An antibody Fv against a DUF465 domain-containing protein

The surface covered by this Fv lies on a DUF465 domain-containing protein from Sphingomonadales. It spans the N-terminal segment, an acidic helix end with the loop that follows, and one face of a later helix bearing charged residues and leucines. Every structure and binding outcome described here is a computed prediction, not a measurement.

Target sequence: MSEHGQDLHSLFPQATDRLHDLKLNDAHFRTLADRYHALLGEITPIEDGTAPASDERLEDLKKQRLALLDQIGTLIAAEPA

Starting Fv: VH: QVQLQQSDAELVKPGASVKISCKASGYTFIVSKMHWAKQKPEQGLEWIGYILVFAGLTKYNEKFKGKATLTADKSSSTAYMQLNSLTSEDSAVYFCKRDGPRHWGQGTTLTVSS VL: DIQMTQSPASLSVSVGETVTITCRASENIGKYLAWYQQKQGKSPQLLVYAISRLEDGVPSRFSGSGSGTQYSLKINSLQSEDFGSYYCQHLRSLPYTFGGGTRLEIK

Backbone model:
Amino acid sequence: MSEHGQDLHSLFPQATDRLHDLKLNDAHFRTLADRYHALLGEITPIEDGTAPASDERLEDLKKQRLALLDQIGTLIAAEPA
Amino acid sequence: QVQLQQSDAELVKPGASVKISCKASGYTFIVSKMHWAKQKPEQGLEWIGYILVFAGLTKYNEKFKGKATLTADKSSSTAYMQLNSLTSEDSAVYFCKRDGPRHWGQGTTLTVSS
Amino acid sequence: DIQMTQSPASLSVSVGETVTITCRASENIGKYLAWYQQKQGKSPQLLVYAISRLEDGVPSRFSGSGSGTQYSLKINSLQSEDFGSYYCQHLRSLPYTFGGGTRLEIK
Repeated sequence: MSEHGQDLHSLFPQATDRLHDLKLNDAHFRTLADRYHALLGEITPIEDGTAPASDERLEDLKKQRLALLDQIGTLIAAEPA
Repeated sequence: QVQLQQSDAELVKPGASVKISCKASGYTFIVSKMHWAKQKPEQGLEWIGYILVFAGLTKYNEKFKGKATLTADKSSSTAYMQLNSLTSEDSAVYFCKRDGPRHWGQGTTLTVSS
Repeated sequence: DIQMTQSPASLSVSVGETVTITCRASENIGKYLAWYQQKQGKSPQLLVYAISRLEDGVPSRFSGSGSGTQYSLKINSLQSEDFGSYYCQHLRSLPYTFGGGTRLEIK
């Protein structure tokens, strides 16, 4: 299954060190990242035409993905405690 | 209803550039990828690349790197493909399509006249 | 890049006949295969995805099969609206290449 270049490092290339720090030190970040990757695992087969889904279902999953990316972006931009 | 409305046919001279538009409606444009394909007369289809709209992230078929540039305007829900340094080999019908195999634009015919 | 070899390039057939179109991939593409129908002057329309799943609204006379590198689209009891061009496409990895197409003409 291909991620099509949508891993977090590809989407936030300027934040490689920050992402590494969050992964090690922030449980909330790890929860959001896990959910993001789970959504990719659900969306990608639909986009690749290997799993059926209605347009409405795919749309909903993609909106959830963007919402998770917004939350992750907020954590990336926040100062470390 | 998902709709992808492409710009009108173009007749251009060799060496010029052209920008083909694809206006999307019926879905949330920003959360999706837009793909582009080329079909020459009496030939098959070639995948050009895609843009992931919210990120501006592009992926290209290596054959089209330097030839095609994909962009999107979130406020107008419009994807664009610019083709540079046109030659007769660029004369074709160009399609946009949303991610997944289901939704295609109507096609834009480009004729490069020498 | 994964190459898709589609055959035949063209066919002349009569209404009511059964037609088989094949695609061979240069590498294993698993279930990442779609078939399109294209009418003259129109955009491609999805017929079959994931090898054998029919898109909503596609008549049951269409069927897809195959695995690994060898795939087929079969049209049973061909109807007049089935004439046009047919393309396979893999969606396994970038770039997503198409077969060369099959033009289906009335005899």

Numbering is sequential along each chain. Binder residues are marked VH or VL, and unmarked residues belong to the target. Each mutant is made from the running best and compared with it, beginning with the starting Fv.

1. With VH T28Y and VH R102Y, predicted binding is greatly reduced. VH T28, in CDR-H1, hydrogen-bonds to E59, while VH R102, in CDR-H3, forms a salt bridge with D55. The mutant cannot be placed reliably on the target. Losing a small hydroxyl side chain or a positive charge beside these carboxylates could be responsible.

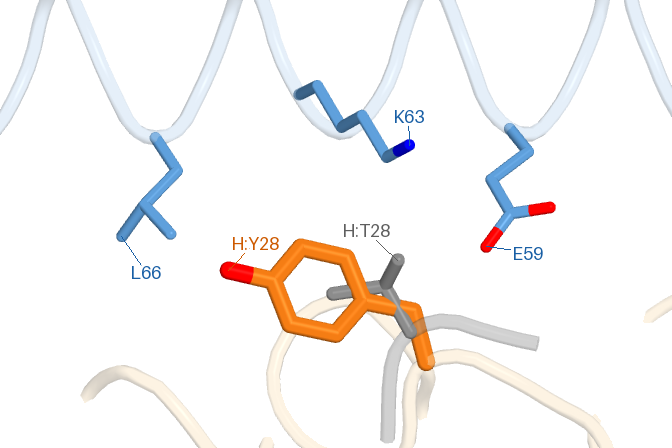
VH T28Y near E59, K63 and L66, with the old side chain gray, the new one orange and target residues blue. Dashes in these pictures mark polar contacts in a single prediction; some don't hold up in repeat predictions, and the text doesn't count them.

2. VH F54Y with VL R53I leaves predicted binding essentially unchanged. In CDR-H2, tyrosine lies against L66 and L69 as phenylalanine does, so this hydrophobic patch seems to accept either ring. In CDR-L2, isoleucine only grazes P52, on which the arginine rests. Neither mutation is kept.

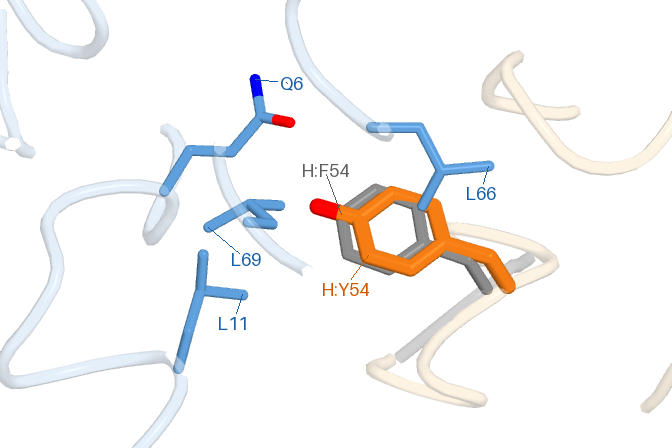
VH F54Y with Q6, L11, L66 and L69.

3. The mutant VL Y49H, VL L91Y has reduced predicted binding. The framework residue VL Y49 covers G49 and P52, and VL L91 in CDR-L3 meets D48. No dependable complex emerges. A smaller, more polar ring may cover the proline poorly, but the mutations cannot be judged separately.

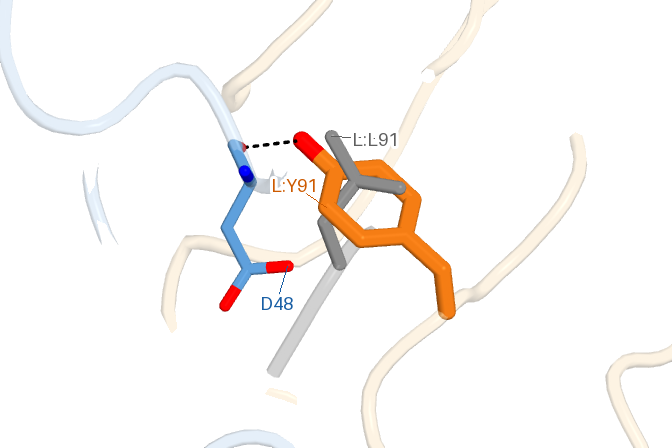
VL L91Y beside D48.

4. For VH L57G with VH K59Y, predicted binding is about the same. Glycine gives up a faint CDR-H2 contact with G5 and L11, while tyrosine lies closer to H4 and G5 than lysine does. Elsewhere, VH F54 reaches L11, VL Y32 reaches M1 and VL L94 reaches H4. The added contacts bring no evident benefit, and the pair is set aside.

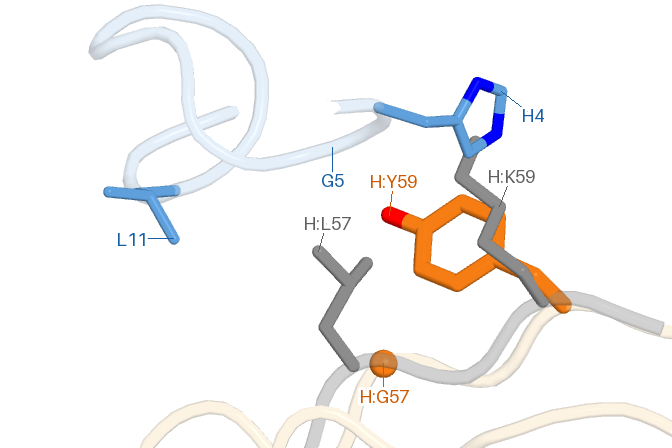
VH K59Y and VH L57G with H4, G5 and L11.

5. Combining VH R102Y with VL Y49N sharply reduces predicted binding. The charge facing D55 and the ring covering G49 and P52 are both removed, and the binding mode becomes uncertain. VH R102Y also appears in mutant 1, which casts suspicion on it, although each time it has a companion.

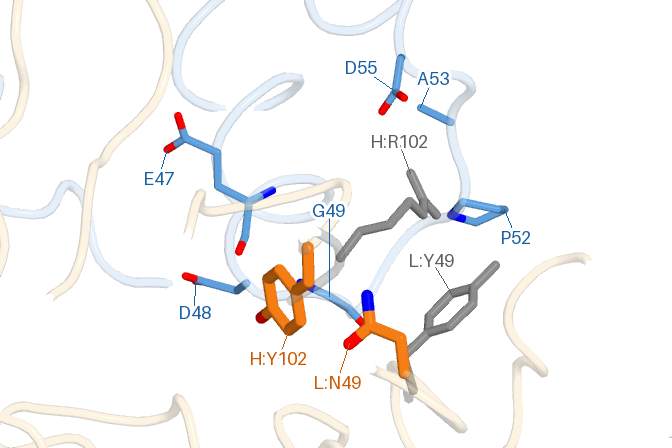
VL Y49N and VH R102Y laid onto the earlier design's pose, with E47, D48, G49, P52, A53 and D55.

6. After VH Y27F and VH I30M, predicted binding shows little change. Old and new side chains alike only brush the target, at E59 and L66 respectively. These CDR-H1 positions lie at the rim, which probably explains their tolerance of conservative changes. The starting Fv remains the running best.

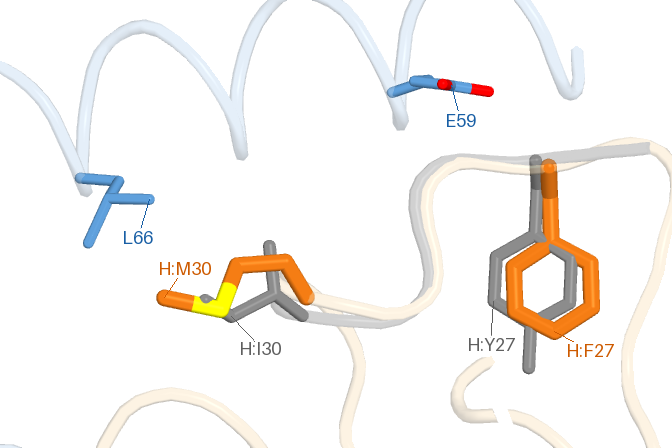
VH I30M and VH Y27F near E59 and L66.

7. VH D99E together with VL K31I reduces predicted binding. VH D99, in CDR-H3, forms a salt bridge with K62 while lying close to the like-charged E47, and VL K31 in CDR-L1 touches T50. The mutant has no well-defined placement. Glutamate keeps the charge, but its extra length may suit this tight arrangement poorly, and the lysine's loss may also matter.

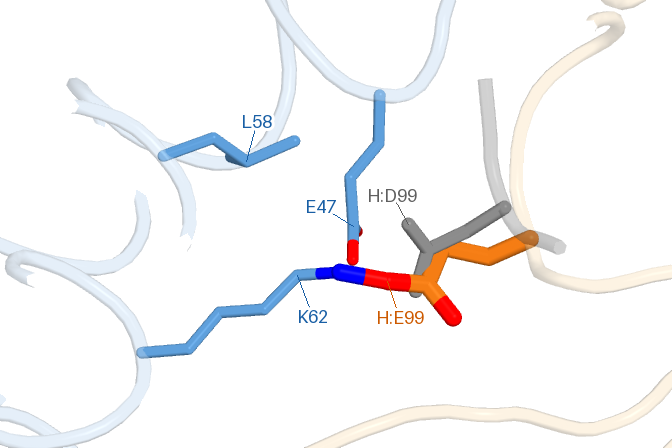
VH D99E among E47, L58 and K62.

8. With VH F54Y and VH P101L, predicted binding is improved. The tyrosine keeps the contacts with L66 and L69. In CDR-H3, proline only skims E47 and G49, whereas leucine settles against G49, whose lack of a side chain leaves the backbone accessible. VL L94 also gains contact with H4. Mutant 2 hints that the leucine matters more, without isolating it. Both mutations enter the running best.

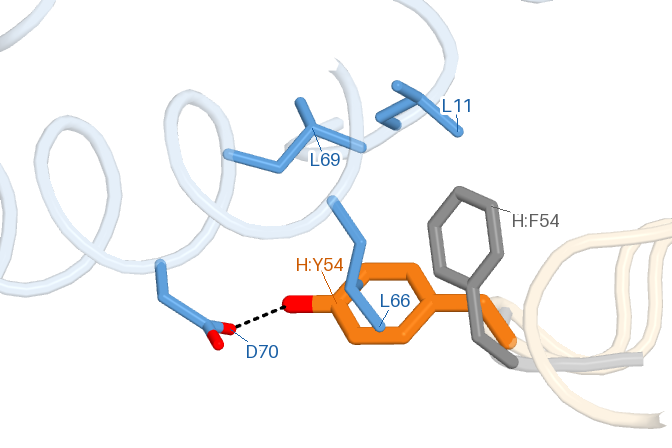
VH F54Y with L11, L66, L69 and D70.

9. VH L52Q with VL L91F greatly improves predicted binding. In CDR-H2, leucine merely leans on Q6, whereas glutamine hydrogen-bonds to the backbone of G5 and touches L11. The VL phenylalanine makes less contact with D48 than its predecessor. VH K33 trades its salt bridge with E47 for a hydrogen bond to the H4 backbone, VH Y50 bonds to the E3 backbone, VH I30 meets L66, and VL L94 leaves H4. Polar groups pairing with exposed N-terminal backbone plausibly explain the gain. Both mutations are carried forward.

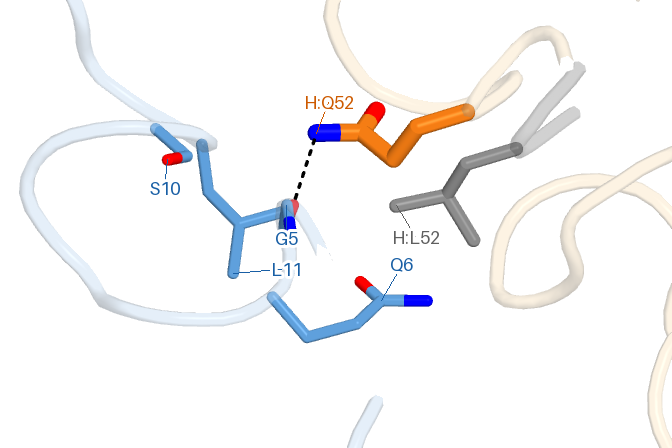
VH L52Q with G5, Q6, S10 and L11.

10. For VH L57W with VL Y32N, predicted binding is much reduced. In the running best, VH L57 rests on G5, and VL Y32 in CDR-L1 spreads across D48 and T50. No trustworthy complex is obtained. Tryptophan may crowd the N-terminal segment, or asparagine may be too small to replace the ring.

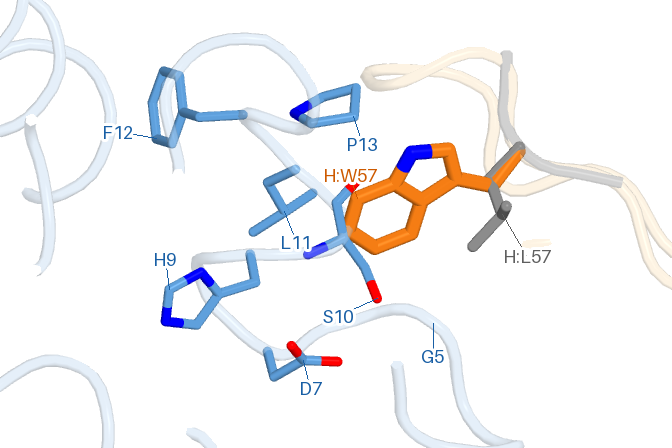
VH L57W laid onto the earlier design's pose, with G5, D7 and H9 through P13.

11. The pair VH S32L and VH D99S strongly reduces predicted binding. Both original residues engage K62, the CDR-H1 serine by a hydrogen bond and the aspartate by a salt bridge. The mutant's placement is unresolved. Serine would relieve any repulsion from E47, but depriving K62 of these partners probably costs more.

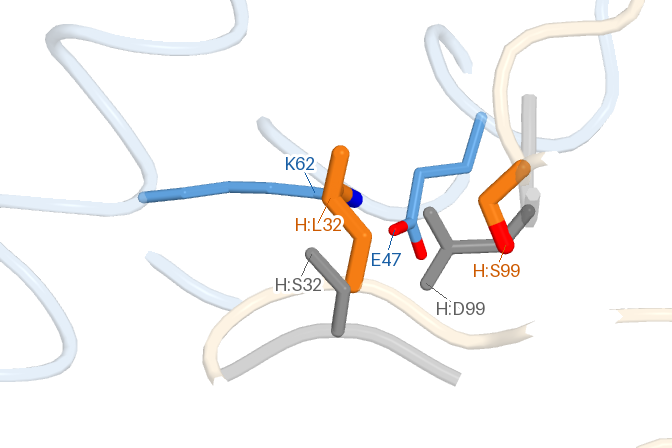
VH D99S and VH S32L with E47 and K62.

12. With VH Y50Q and VL L94F, predicted binding is greatly reduced. VH Y50, in CDR-H2, hydrogen-bonds to the backbone of E3, H4 and G5, but glutamine makes no lasting contact. The CDR-L3 phenylalanine preserves leucine's contacts with E3. VH K33 returns from H4 to E47, and VH Q52 loses its bond to G5 and meets Q6. The N-terminal network thus comes apart, plausibly for want of the tyrosine's reach.

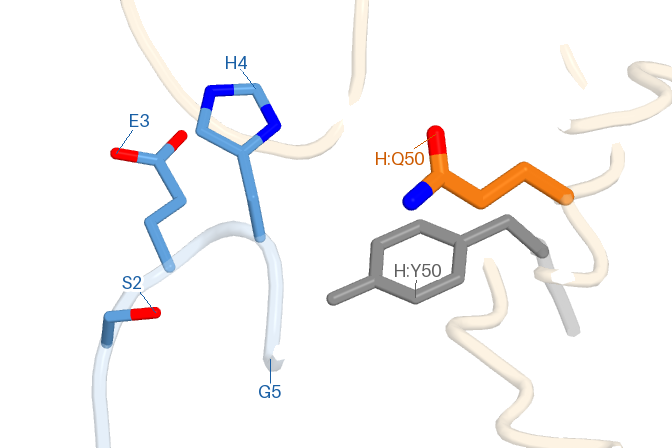
VH Y50Q with S2, E3, H4 and G5.

13. VH T28K and VH A55M together leave predicted binding far lower, a large reduction. VH T28 hydrogen-bonds to E59, and VH A55 in CDR-H2 sits against L11. The mutant cannot be positioned with confidence. Lysine might complement E59, but it would also approach K62 and K63, while methionine may overfill the alanine's space.

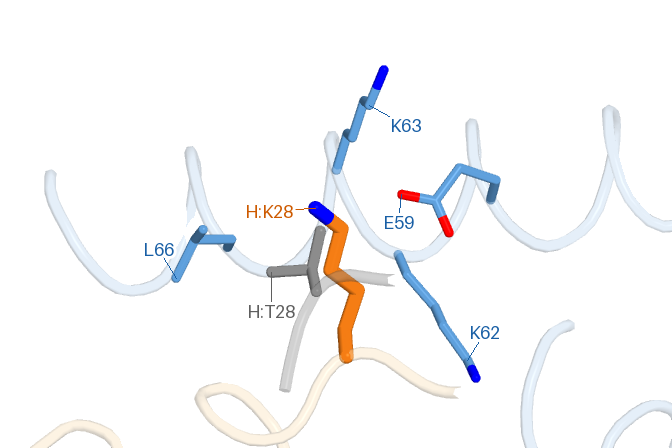
VH T28K with E59, K62, K63 and L66.

14. The mutant carrying VL Y49L and VL L94F has markedly reduced predicted binding. Leucine still touches G49 but no longer reaches P52, suggesting that the flat ring covers this loop better. Phenylalanine again keeps the E3 contacts. Farther away, VH Y50 and VH Q52 lose their bonds to E3 and G5. Since mutant 12 also loses the G5 bond, the shared VL L94F may contribute.

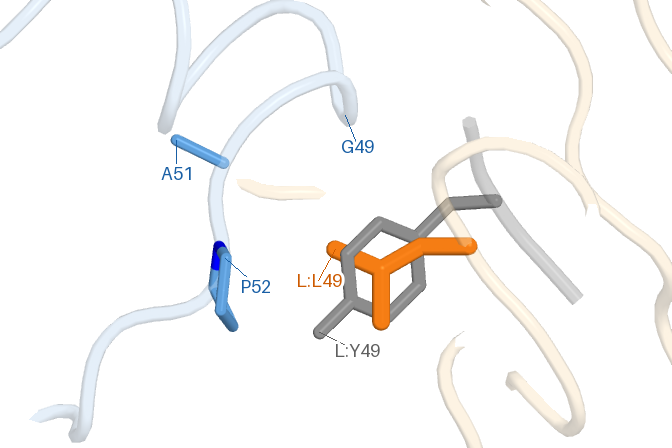
VL Y49L with G49, A51 and P52.

15. With VH V31I and VL Y49V, predicted binding is again much reduced. In CDR-H1, isoleucine reproduces valine's contacts with K62 and L66 and its backbone hydrogen bond to R65. The VL valine keeps G49 but loses P52, which supports a role for the ring without proving it. VH K33 and VH Q52 lose their bonds to H4 and G5, and VH Y54 shifts from L11 to L66. The local contacts do not explain these changes.

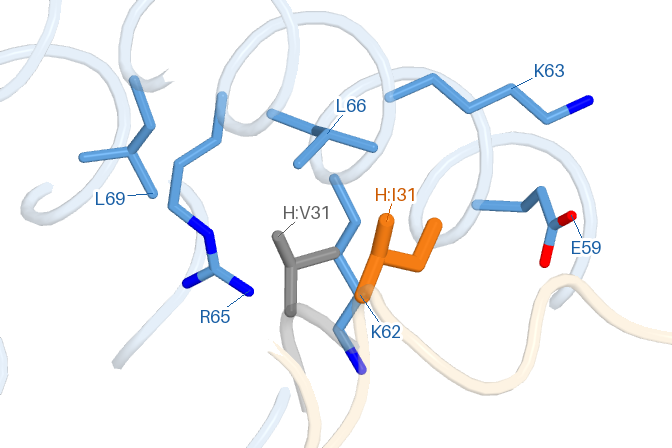
VH V31I with E59, K62, K63, R65, L66 and L69.

16. VH L57A with VL F91L leaves predicted binding practically unchanged. Alanine touches M1 in place of G5, and the restored VL leucine, like phenylalanine, only skims D48. VH Q52 gains a hydrogen bond to the S10 backbone, and VH A55 reaches P13. That the phenylalanine can be reverted suggests that VH L52Q supplies most of the gain in mutant 9. The running best stays as it is.

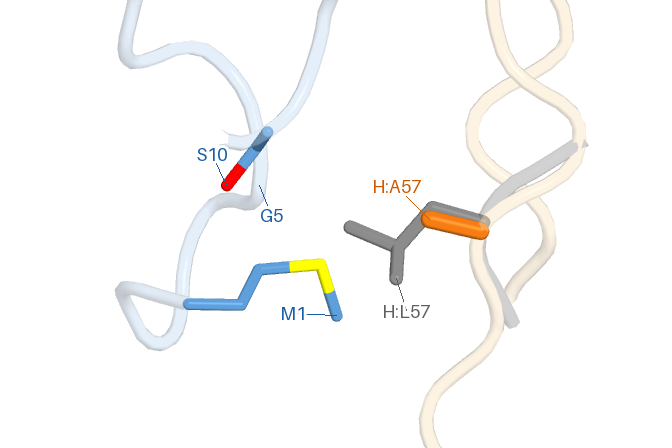
VH L57A with M1, G5 and S10.

17. For VH Q52D with VH L101P, predicted binding is severely reduced, and no reliable complex forms. Aspartate is shorter than glutamine and lacks its amide donor, so it may be unable to bond to the G5 backbone. Proline reverses the mutation that brings leucine against G49. Either loss could contribute.

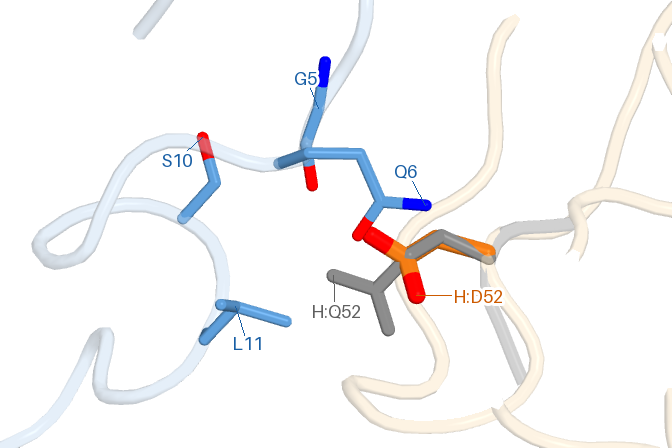
VH Q52D laid onto the earlier design's pose, with G5, Q6, S10 and L11.

18. Introducing VH L57V and VH G100D greatly reduces predicted binding. VH L57 touches G5, and VH G100 in CDR-H3 lies lightly against I46 and E47. The mutant's placement is doubtful. Since VH position 57 accepts smaller residues in mutants 4 and 16, the aspartate is the likelier cause, adding bulk and negative charge near E47 and D55.

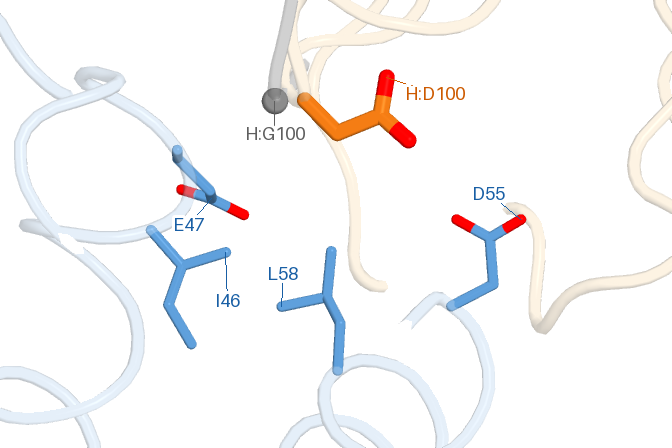
VH G100D laid onto the earlier design's pose, with I46, E47, D55 and L58.

The best design overall is mutant 9, which carries VH L52Q, VH F54Y, VH P101L and VL L91F. Its predicted binding is greatly improved over the starting Fv, and its interface is modelled with confidence.

Final Fv: VH: QVQLQQSDAELVKPGASVKISCKASGYTFIVSKMHWAKQKPEQGLEWIGYIQVYAGLTKYNEKFKGKATLTADKSSSTAYMQLNSLTSEDSAVYFCKRDGLRHWGQGTTLTVSS VL: DIQMTQSPASLSVSVGETVTITCRASENIGKYLAWYQQKQGKSPQLLVYAISRLEDGVPSRFSGSGSGTQYSLKINSLQSEDFGSYYCQHFRSLPYTFGGGTRLEIK

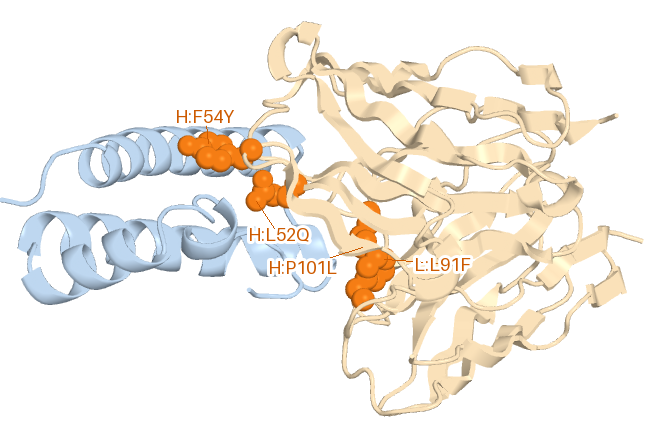
The final complex, with the target pale blue, the binder pale orange and side chains that differ from the start as orange spheres.

Because mutations come in pairs, the preferences of single positions are inferences. Along the N-terminal backbone from E3 to G5, the predictions favor long hydrogen-bonding side chains: VH K33, VH Y50 and VH Q52. Beside them, they favor an aromatic ring at VH 54, which in the final design meets L11, F12 and L69.

On the later helix, they favor matched polar partners: VH R98, VH R102 and VH H103 for D55, VH T28 for E59, and VH S32 and VH D99 for K62. Over the loop from D48 to P52, they favor tyrosines at VL 32 and VL 49 and leucine at VH 101.

VH 27 and VH 30 appear to tolerate conservative changes, VH 57 glycine or alanine, and VL 91 either leucine or phenylalanine. The predictions argue against removing the partners of D55 or K62, shrinking the rings over the loop, enlarging the small residues at VH 28, VH 32 or VH 55, and adding negative charge beside E47.